How does a small protein grip a surface that offers an indole ring, scattered aliphatic side chains and a loop lined with polar groups? It has to cover the nonpolar parts closely while finding partners for the hydrogen-bonding groups it buries. That is the problem posed by this site on an immunity protein 35 domain-containing protein from Streptomyces, and the binder is a nanobody. All structures and binding outcomes here come from computation, and none has been measured.

Target sequence: MLSKEEALDFAAALLRRVYPEKTDSLVMVPEKCVEYAYGWAIAFDWKEHIETGDWLLSPITSVVIVPHDGGKAHFPPSVLPVDDYMHRRASGDWPPKE

Starting nanobody: QVQLAESGGGLVQAGGSLRLSCAASGRTDSISAMGWFRQAPGKERDFVAGIRVSDGSTYYADSVKGRFTITRDNYKNTLYLQMDSLKPEDTAVYYCKGHVVWGSHGFYYNVWGQGTLVTVSS

Modelled complex:
Amino acid sequence: MLSKEEALDFAAALLRRVYPEKTDSLVMVPEKCVEYAYGWAIAFDWKEHIETGDWLLSPITSVVIVPHDGGKAHFPPSVLPVDDYMHRRASGDWPPKE
Amino acid sequence: QVQLAESGGGLVQAGGSLRLSCAASGRTDSISAMGWFRQAPGKERDFVAGIRVSDGSTYYADSVKGRFTITRDNYKNTLYLQMDSLKPEDTAVYYCKGHVVWGSHGFYYNVWGQGTLVTVSS
């Protein structure tokens, strides 16, 4: 079971790798992180969005998934609400069949 | 998920008008805001206009205020951009963006259309 602090670290590492040009803008948002049975949904934002409130400066997605089971941090699929994705992963009902 | 499809671009003379459309499909009730952005060749994508779904508040870049009007048809889930008094500097690919709320905890993602070209000749 990962702590929130461990999950924040894994999520930040992924985000710096995926968005190297935005490393100085990255802000983790611990108060919005949510723990599920499958793992953590870790909230983040860009400094420019926080400072201005301008939604056009927001990140493409606001959340990274960090599994409890030792799986890699990743972005959730856009086809499902995050709650549904996390519950399916916890129950072993992933991936969906065509 | 949400898909966006733009239409209405084309060639127009300076001083003319165009209306762009962005049809939203999928889980459109999850859209919290929509907007138009544009990208000229070799430039970054710039904000043009936006609308918040909850209260209909509209926002415009200074360069288009008074010339462009953003509206949304809630029944058709279609975003419009009425562009009047067009100038050559308005030439760009115009993109529709949607801000989609994702789950019960306020998580979100942004979705983009494929773009529609507007060319304004002098």

Residues are numbered sequentially along each chain, with no antibody numbering scheme. The nanobody's CDR3 loop runs along the target's S58 to S62 loop and reaches its strand residues V34, A41 and V63, as well as the stretch around P81. Other binder residues meet the target's helical W55 and L56. Every replacement is in the binder, and each variant is compared with the reference, the best design so far, which is initially the starting nanobody.

The first variant combines R27K, K97F and S104G. R27, in CDR1, hydrogen-bonds to the target's V79 backbone and lies against L80. In CDR3, K97 rests on the target's W55 and S104 hydrogen-bonds to D83. The predicted effect is strongly negative. No reliable binding pose emerges, so the new contacts are unknown and the loss cannot be assigned to one replacement.

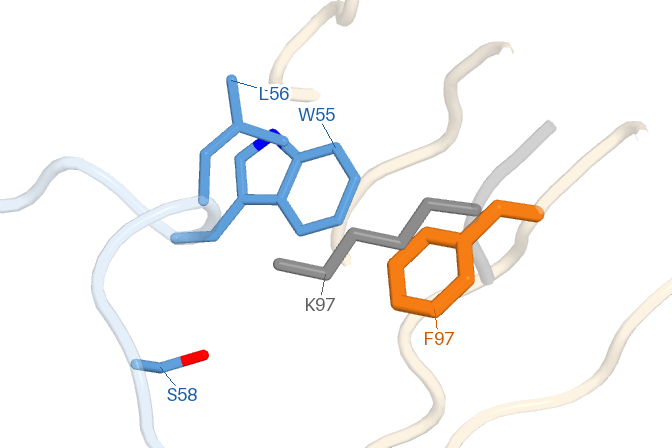
K97F beside target W55, L56 and S58, with the old side chain in gray, the new one in orange and target residues in blue. Each close-up shows one of several predicted models, with close polar atoms joined by dashes; a bond that most other predictions lack is treated as absent in the text.

Next come R27H, K97L and F107K. R27 and K97 have the contacts just described, while F107 in CDR3 sits among the target's V34, A41, V63 and V82. This set is expected to reduce affinity sharply, and its pose is uncertain. Burying a charged lysine in that nonpolar patch would be costly, though the other replacements may contribute.

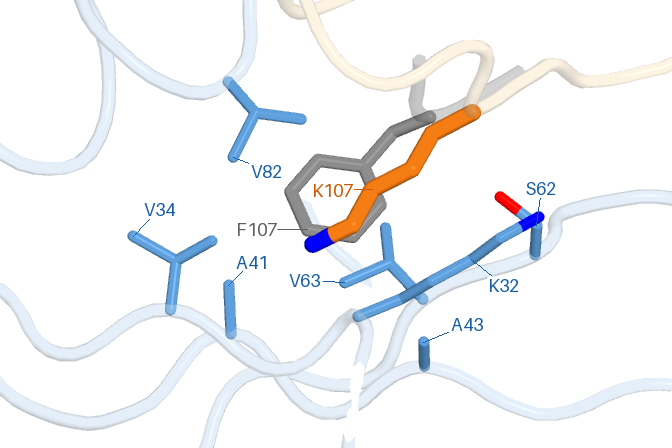
F107K, superposed on the reference pose, with target V34, A41, V63 and V82.

H99F alone changes a CDR3 histidine that lies against the target's W55. It is computed to be highly unfavorable, with no dependable pose. Phenylalanine keeps a flat ring but is larger and cannot hydrogen-bond, a difference these particular surroundings apparently accommodate poorly.

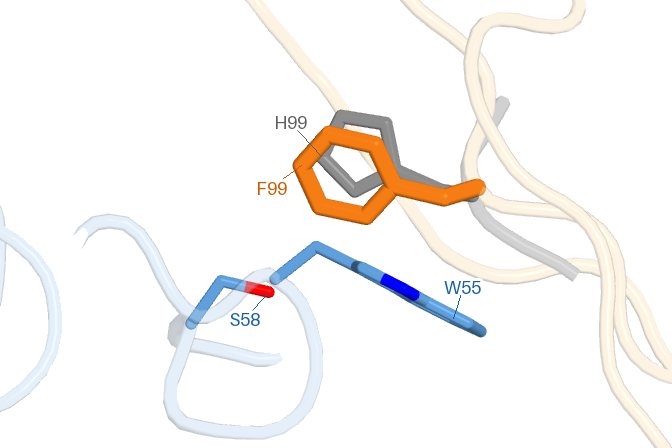
H99F near target W55 and S58.

Another variant brings together R27N, G50L and S104V. R27 contacts the target's V79 and L80, S104 bonds to D83, and G50 in CDR2 has no consistent contact. The predicted effect is negative, and the complex cannot be placed with confidence. Valine lacks serine's hydroxyl and leucine needs far more room than glycine, so either could be responsible, as could the shorter side chain at 27.

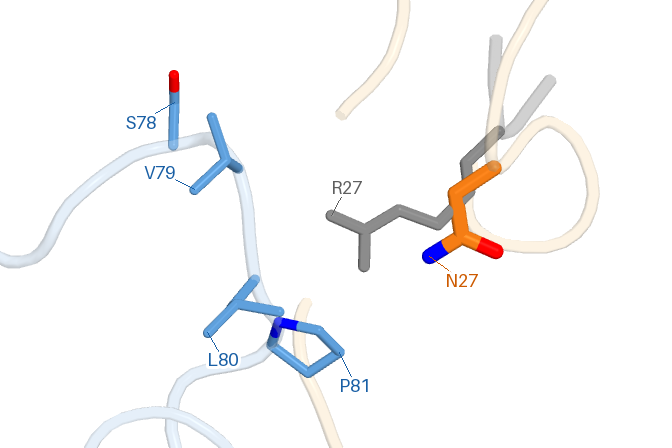
R27N near target S78, V79, L80 and P81.

H99I, F107R and N110Y all alter CDR3. H99 touches the target's W55, F107 covers the nonpolar patch, and N110 hydrogen-bonds to S58 and the backbones of P59 and I60. Together they are expected to reduce affinity greatly. No trustworthy pose results; a charge facing the patch is again a suspect, but three contact points change at once.

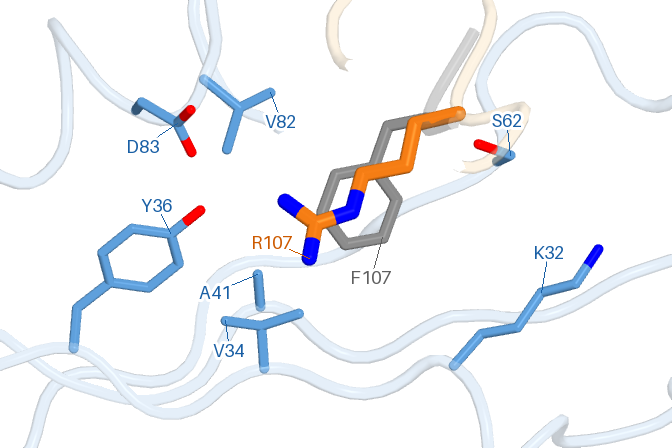
F107R, overlaid on the reference pose, with target V34, Y36, A41 and V82.

Y108S shortens a CDR3 residue whose ring lies on the target's S58, P59 and S62 and whose backbone hydrogen-bonds to S62. This single replacement is computed to be very unfavorable and leaves the pose unresolved. Serine can still offer the backbone bonds, so the likely cost is lost ring packing that nothing here makes up for.

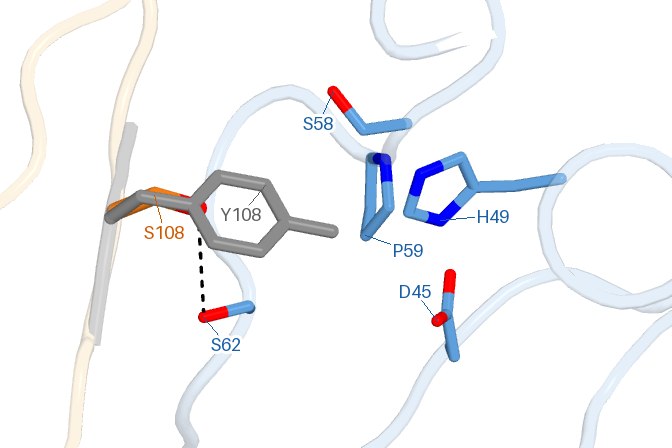
Y108S with target S58, P59 and S62.

The following variant joins Y108S with M34Q and N110H. M34, in CDR1, only grazes the target's W55, while Y108 and N110 hold the S58 to S62 loop. The predicted effect is strongly positive, and this variant becomes the reference.

S108 keeps the backbone bonds to the target's S62. H110 preserves asparagine's hydrogen bonds and adds packing against the target's P59 and I60, while Q34 remains marginal. Elsewhere, the binder's Y59 gains a hydrogen bond to W55, R27 loses its bond to V79, and W102 leaves the target's P76 and P77. Histidine's ring may compensate for the missing tyrosine, but no variant separates it from M34Q. The same Y108S can evidently belong to a large predicted loss or a large predicted gain, depending on its neighbors.

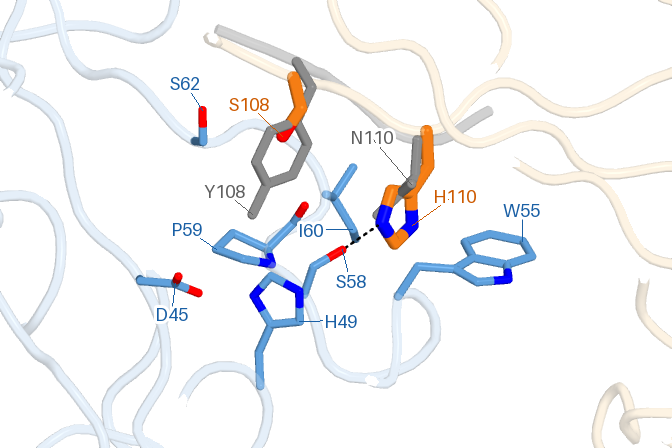
Y108S and N110H along target S58, P59, I60 and S62.

From this reference, Y59I, S108Y and H110T change the CDR2 tyrosine that bonds to the target's W55 and two residues that bond to its loop. The combination is computed to be strongly unfavorable. I59 makes no lasting contact, T110 keeps only the backbone bond to the target's I60, and the restored Y108 adds packing on S62 alone. The binder's K97 gains bonds to the target's W55 backbone and S58, and F37 reaches W55, but F47 and H99 lose their packing. The polar rings at 59 and 110 probably supply more than this rearrangement recovers.

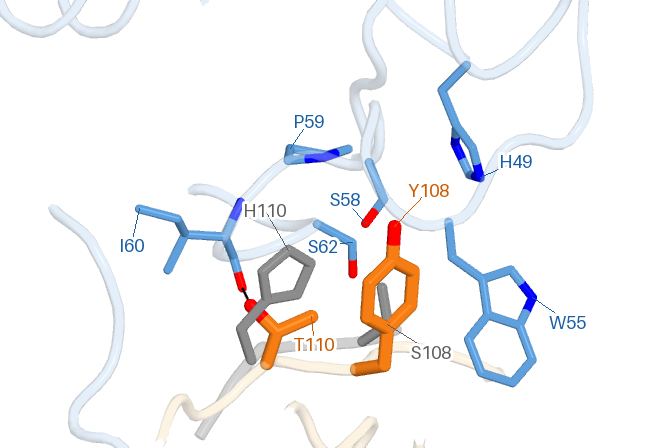
S108Y and H110T beside target S58, P59, I60 and S62.

A33T, Y59M and Y109L involve all three CDRs. A33 lies against the target's W55, Y59 hydrogen-bonds to it, and Y109 touches S78. A large drop in affinity is expected, and no pose is well supported. Threonine might crowd the indole, and methionine lacks tyrosine's hydroxyl, but neither explanation is tested separately.

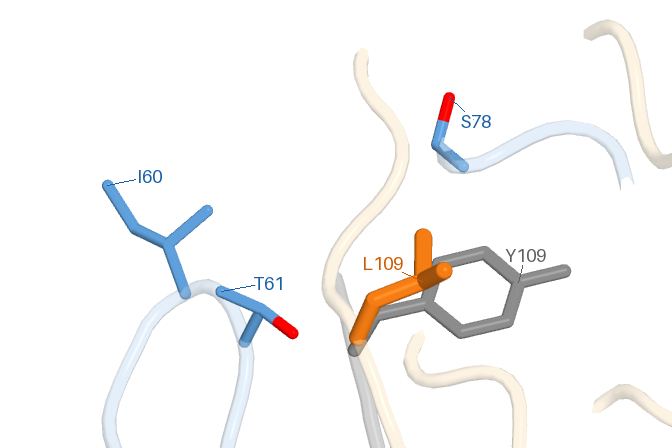
Y109L near target I60, T61 and S78.

R27M replaces an arginine that now only brushes the target's P81. Predicted affinity is essentially unchanged, and the reference stays. Methionine does settle against P81, but the contact brings no evident benefit, suggesting that this position is peripheral in the current pose.

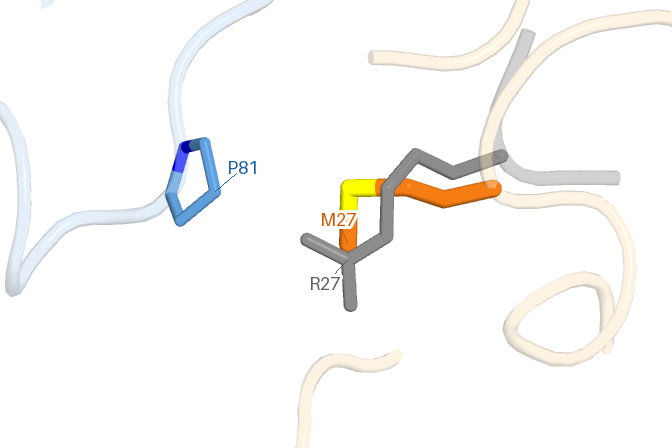
R27M next to target P81.

K97F, now on its own, replaces the lysine lying against the target's W55. The predicted effect is severely negative, with no credible pose. A lysine's flexible chain can lie along an indole while its charged tip stays near polar groups. Phenylalanine offers neither that flexibility nor the charge, and the same reasoning could apply to the earlier K97L.

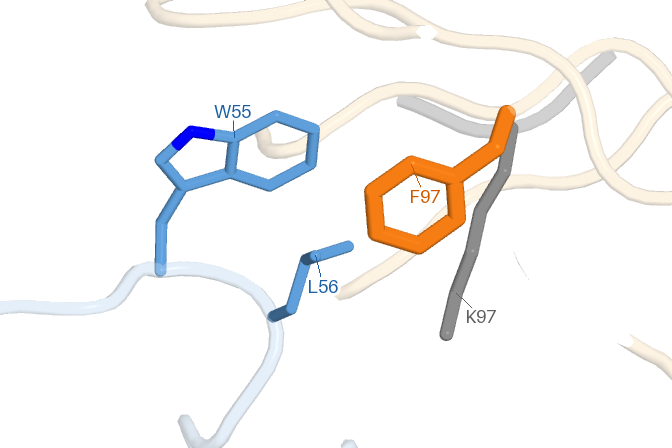
K97F beside target W55 and L56.

In Y59S, F107L and S108Q, the outgoing residues respectively bond to the target's W55, pack on A41, V63 and V82, and pair with the S62 backbone. This variant is computed to be much less favorable than the reference. Its pose is unreliable, so one can only suppose that serine falls short of W55 or that leucine fills the patch less well.

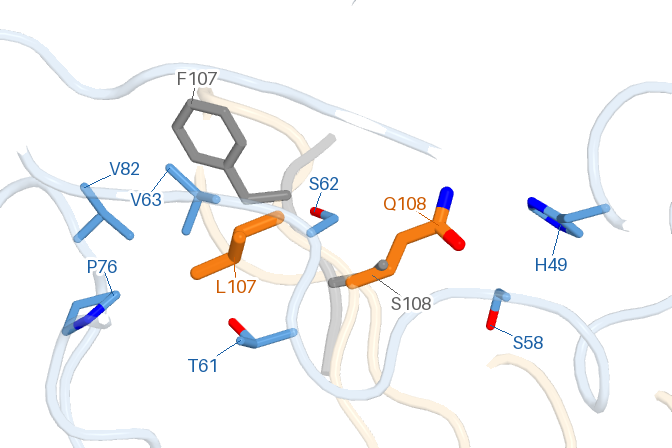
F107L and S108Q, superposed on the reference pose, with target S58, S62, V63 and V82.

H99I, W102F and H110L come next. H99 contacts the target's W55, W102 in CDR3 lies on L80, P81 and V82, and H110 both packs and hydrogen-bonds along the loop. They are expected to reduce affinity substantially, and the pose is again indeterminate. All three remove a ring nitrogen, and leucine at 110 could leave the loop's polar groups without a partner.

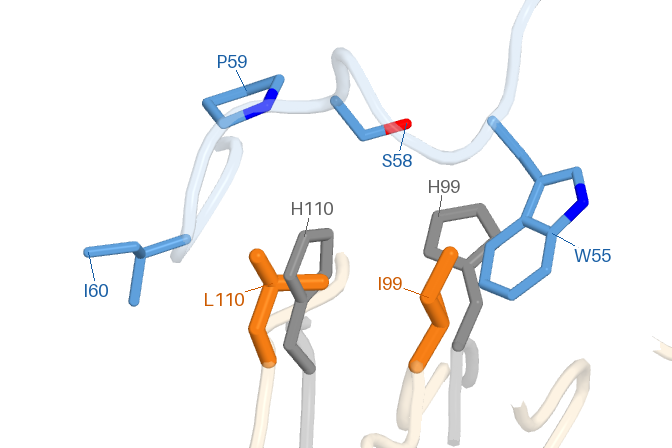
H110L and H99I with target W55, S58, P59 and I60.

H105L, F107W and H110V alter the CDR3 residues on the target's V34, on the adjoining nonpolar patch and on the loop, respectively. The predicted effect is heavily negative, and no convincing pose appears. Tryptophan may be too bulky for the patch, and valine cannot make histidine's side-chain hydrogen bonds, though their shares are unknown.

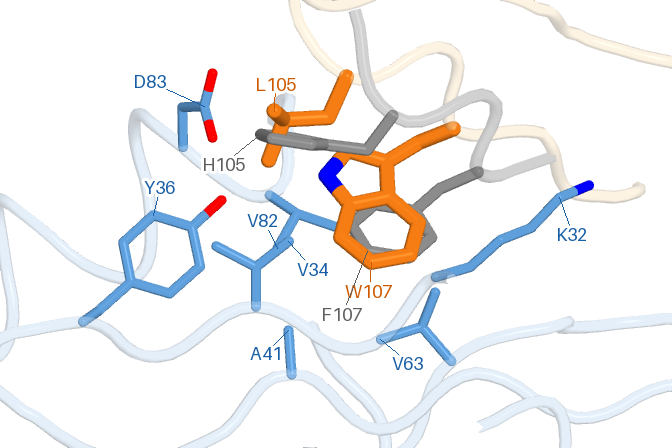
F107W and H105L near target V34, A41, V63 and V82.

W102Y exchanges the indole resting on the target's L80, P81 and V82 for a phenol. It is expected to enhance affinity and is carried into the reference. Y102 stays on P81 and V82 but leaves L80, which the binder's Q1 now touches and hydrogen-bonds through the target's backbone. The binder's Y109 also loses contact with S78. The smaller ring plausibly lets the nanobody's N-terminus approach, and here the gain belongs to a single replacement.

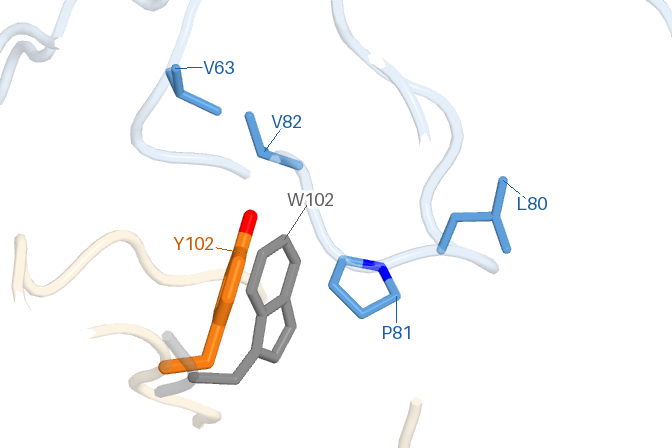
W102Y with target L80, P81 and V82.

R52I changes a CDR2 arginine with no persistent target contact. It is computed to be neutral and is not adopted. I52 only skims the target's W55, and the binder's Y102 loses its packing on P81. Position 52 seems too far out to matter much by itself.

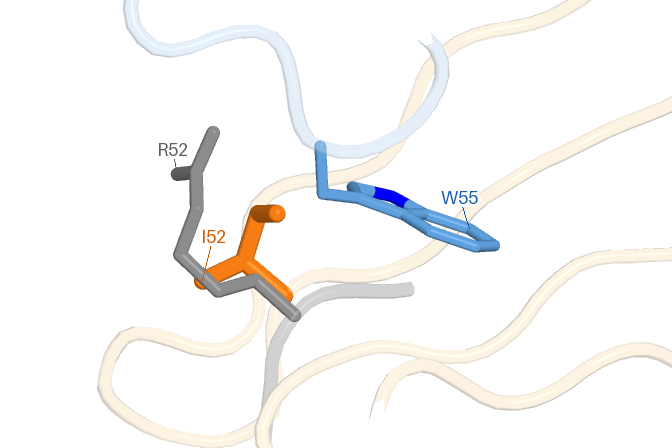
R52I near target W55.

G35A, R52I and H99F are then combined. G35 in CDR1 scarcely reaches the target's W55, R52 has no regular contact, and H99 lies on W55 while bonding to S58. The variant is computed to be favorable and becomes the reference. A35 now packs against W55, I52 grazes it, and F99 keeps the ring contact without the S58 bond. The added methyl may complete a nonpolar enclosure for the indole in which phenylalanine fits. However, G35A is never tested alone, and the reference has changed since H99F was first tried, so the credit stays with the group.

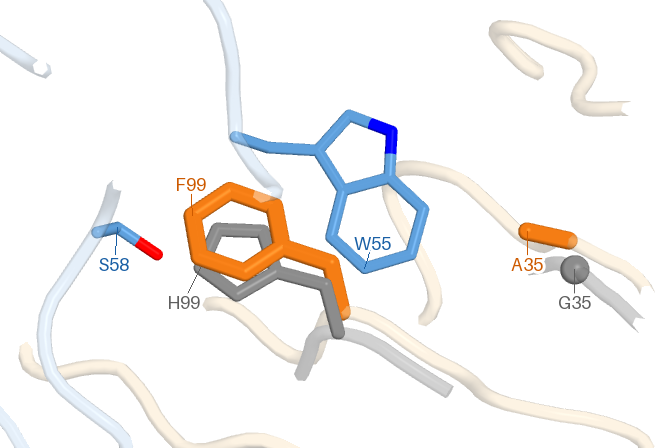
H99F and G35A with target W55 and S58.

This design is the best overall. It carries M34Q, G35A, R52I, H99F, W102Y, Y108S and N110H, has a confidently modelled interface, and is predicted to bind far better than the start.

Final nanobody: QVQLAESGGGLVQAGGSLRLSCAASGRTDSISAQAWFRQAPGKERDFVAGIIVSDGSTYYADSVKGRFTITRDNYKNTLYLQMDSLKPEDTAVYYCKGFVVYGSHGFSYHVWGQGTLVTVSS

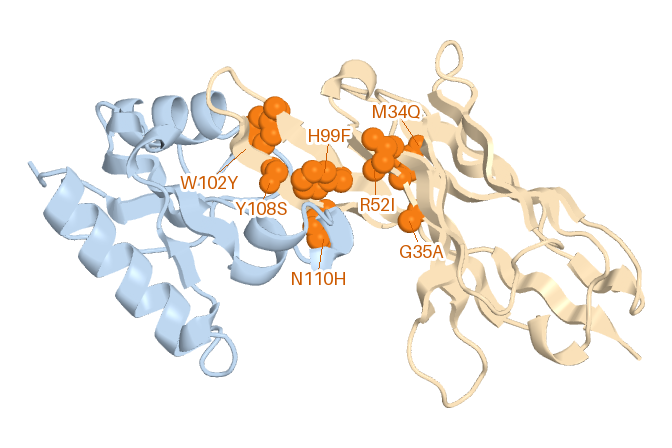
The whole final complex, with the target in pale blue, the binder in pale orange and side chains that differ from the start as orange spheres.

The predictions favor a binder that surrounds the target's W55 with small side chains at 33 and 35, lysine at 97, a ring at 99 and a hydrogen-bonding tyrosine at 59, while framework F37 and F47 cover the target's L56. Along the target's S58 to S62 loop, they favor backbone pairing from 108 and 110, with histidine at 110 providing both packing and hydrogen bonds. Phenylalanine at 107 suits the target's V34, A41, V63 and V82, flanked by the binder's H105 on V34 and Y109 on T61. Tyrosine is preferred to tryptophan at 102, against the target's P81, and positions 27 and 52 each tolerate a nonpolar replacement.

The clearest thing to avoid is phenylalanine at 97. Charged or resized side chains at 107, aliphatic ones at 110 and loss of the tyrosine at 59 are also disfavored, although only in combinations. Serine at 108 and phenylalanine at 99 should not be copied in isolation, since each is predicted to harm the starting design and appears in an improved one only alongside other replacements.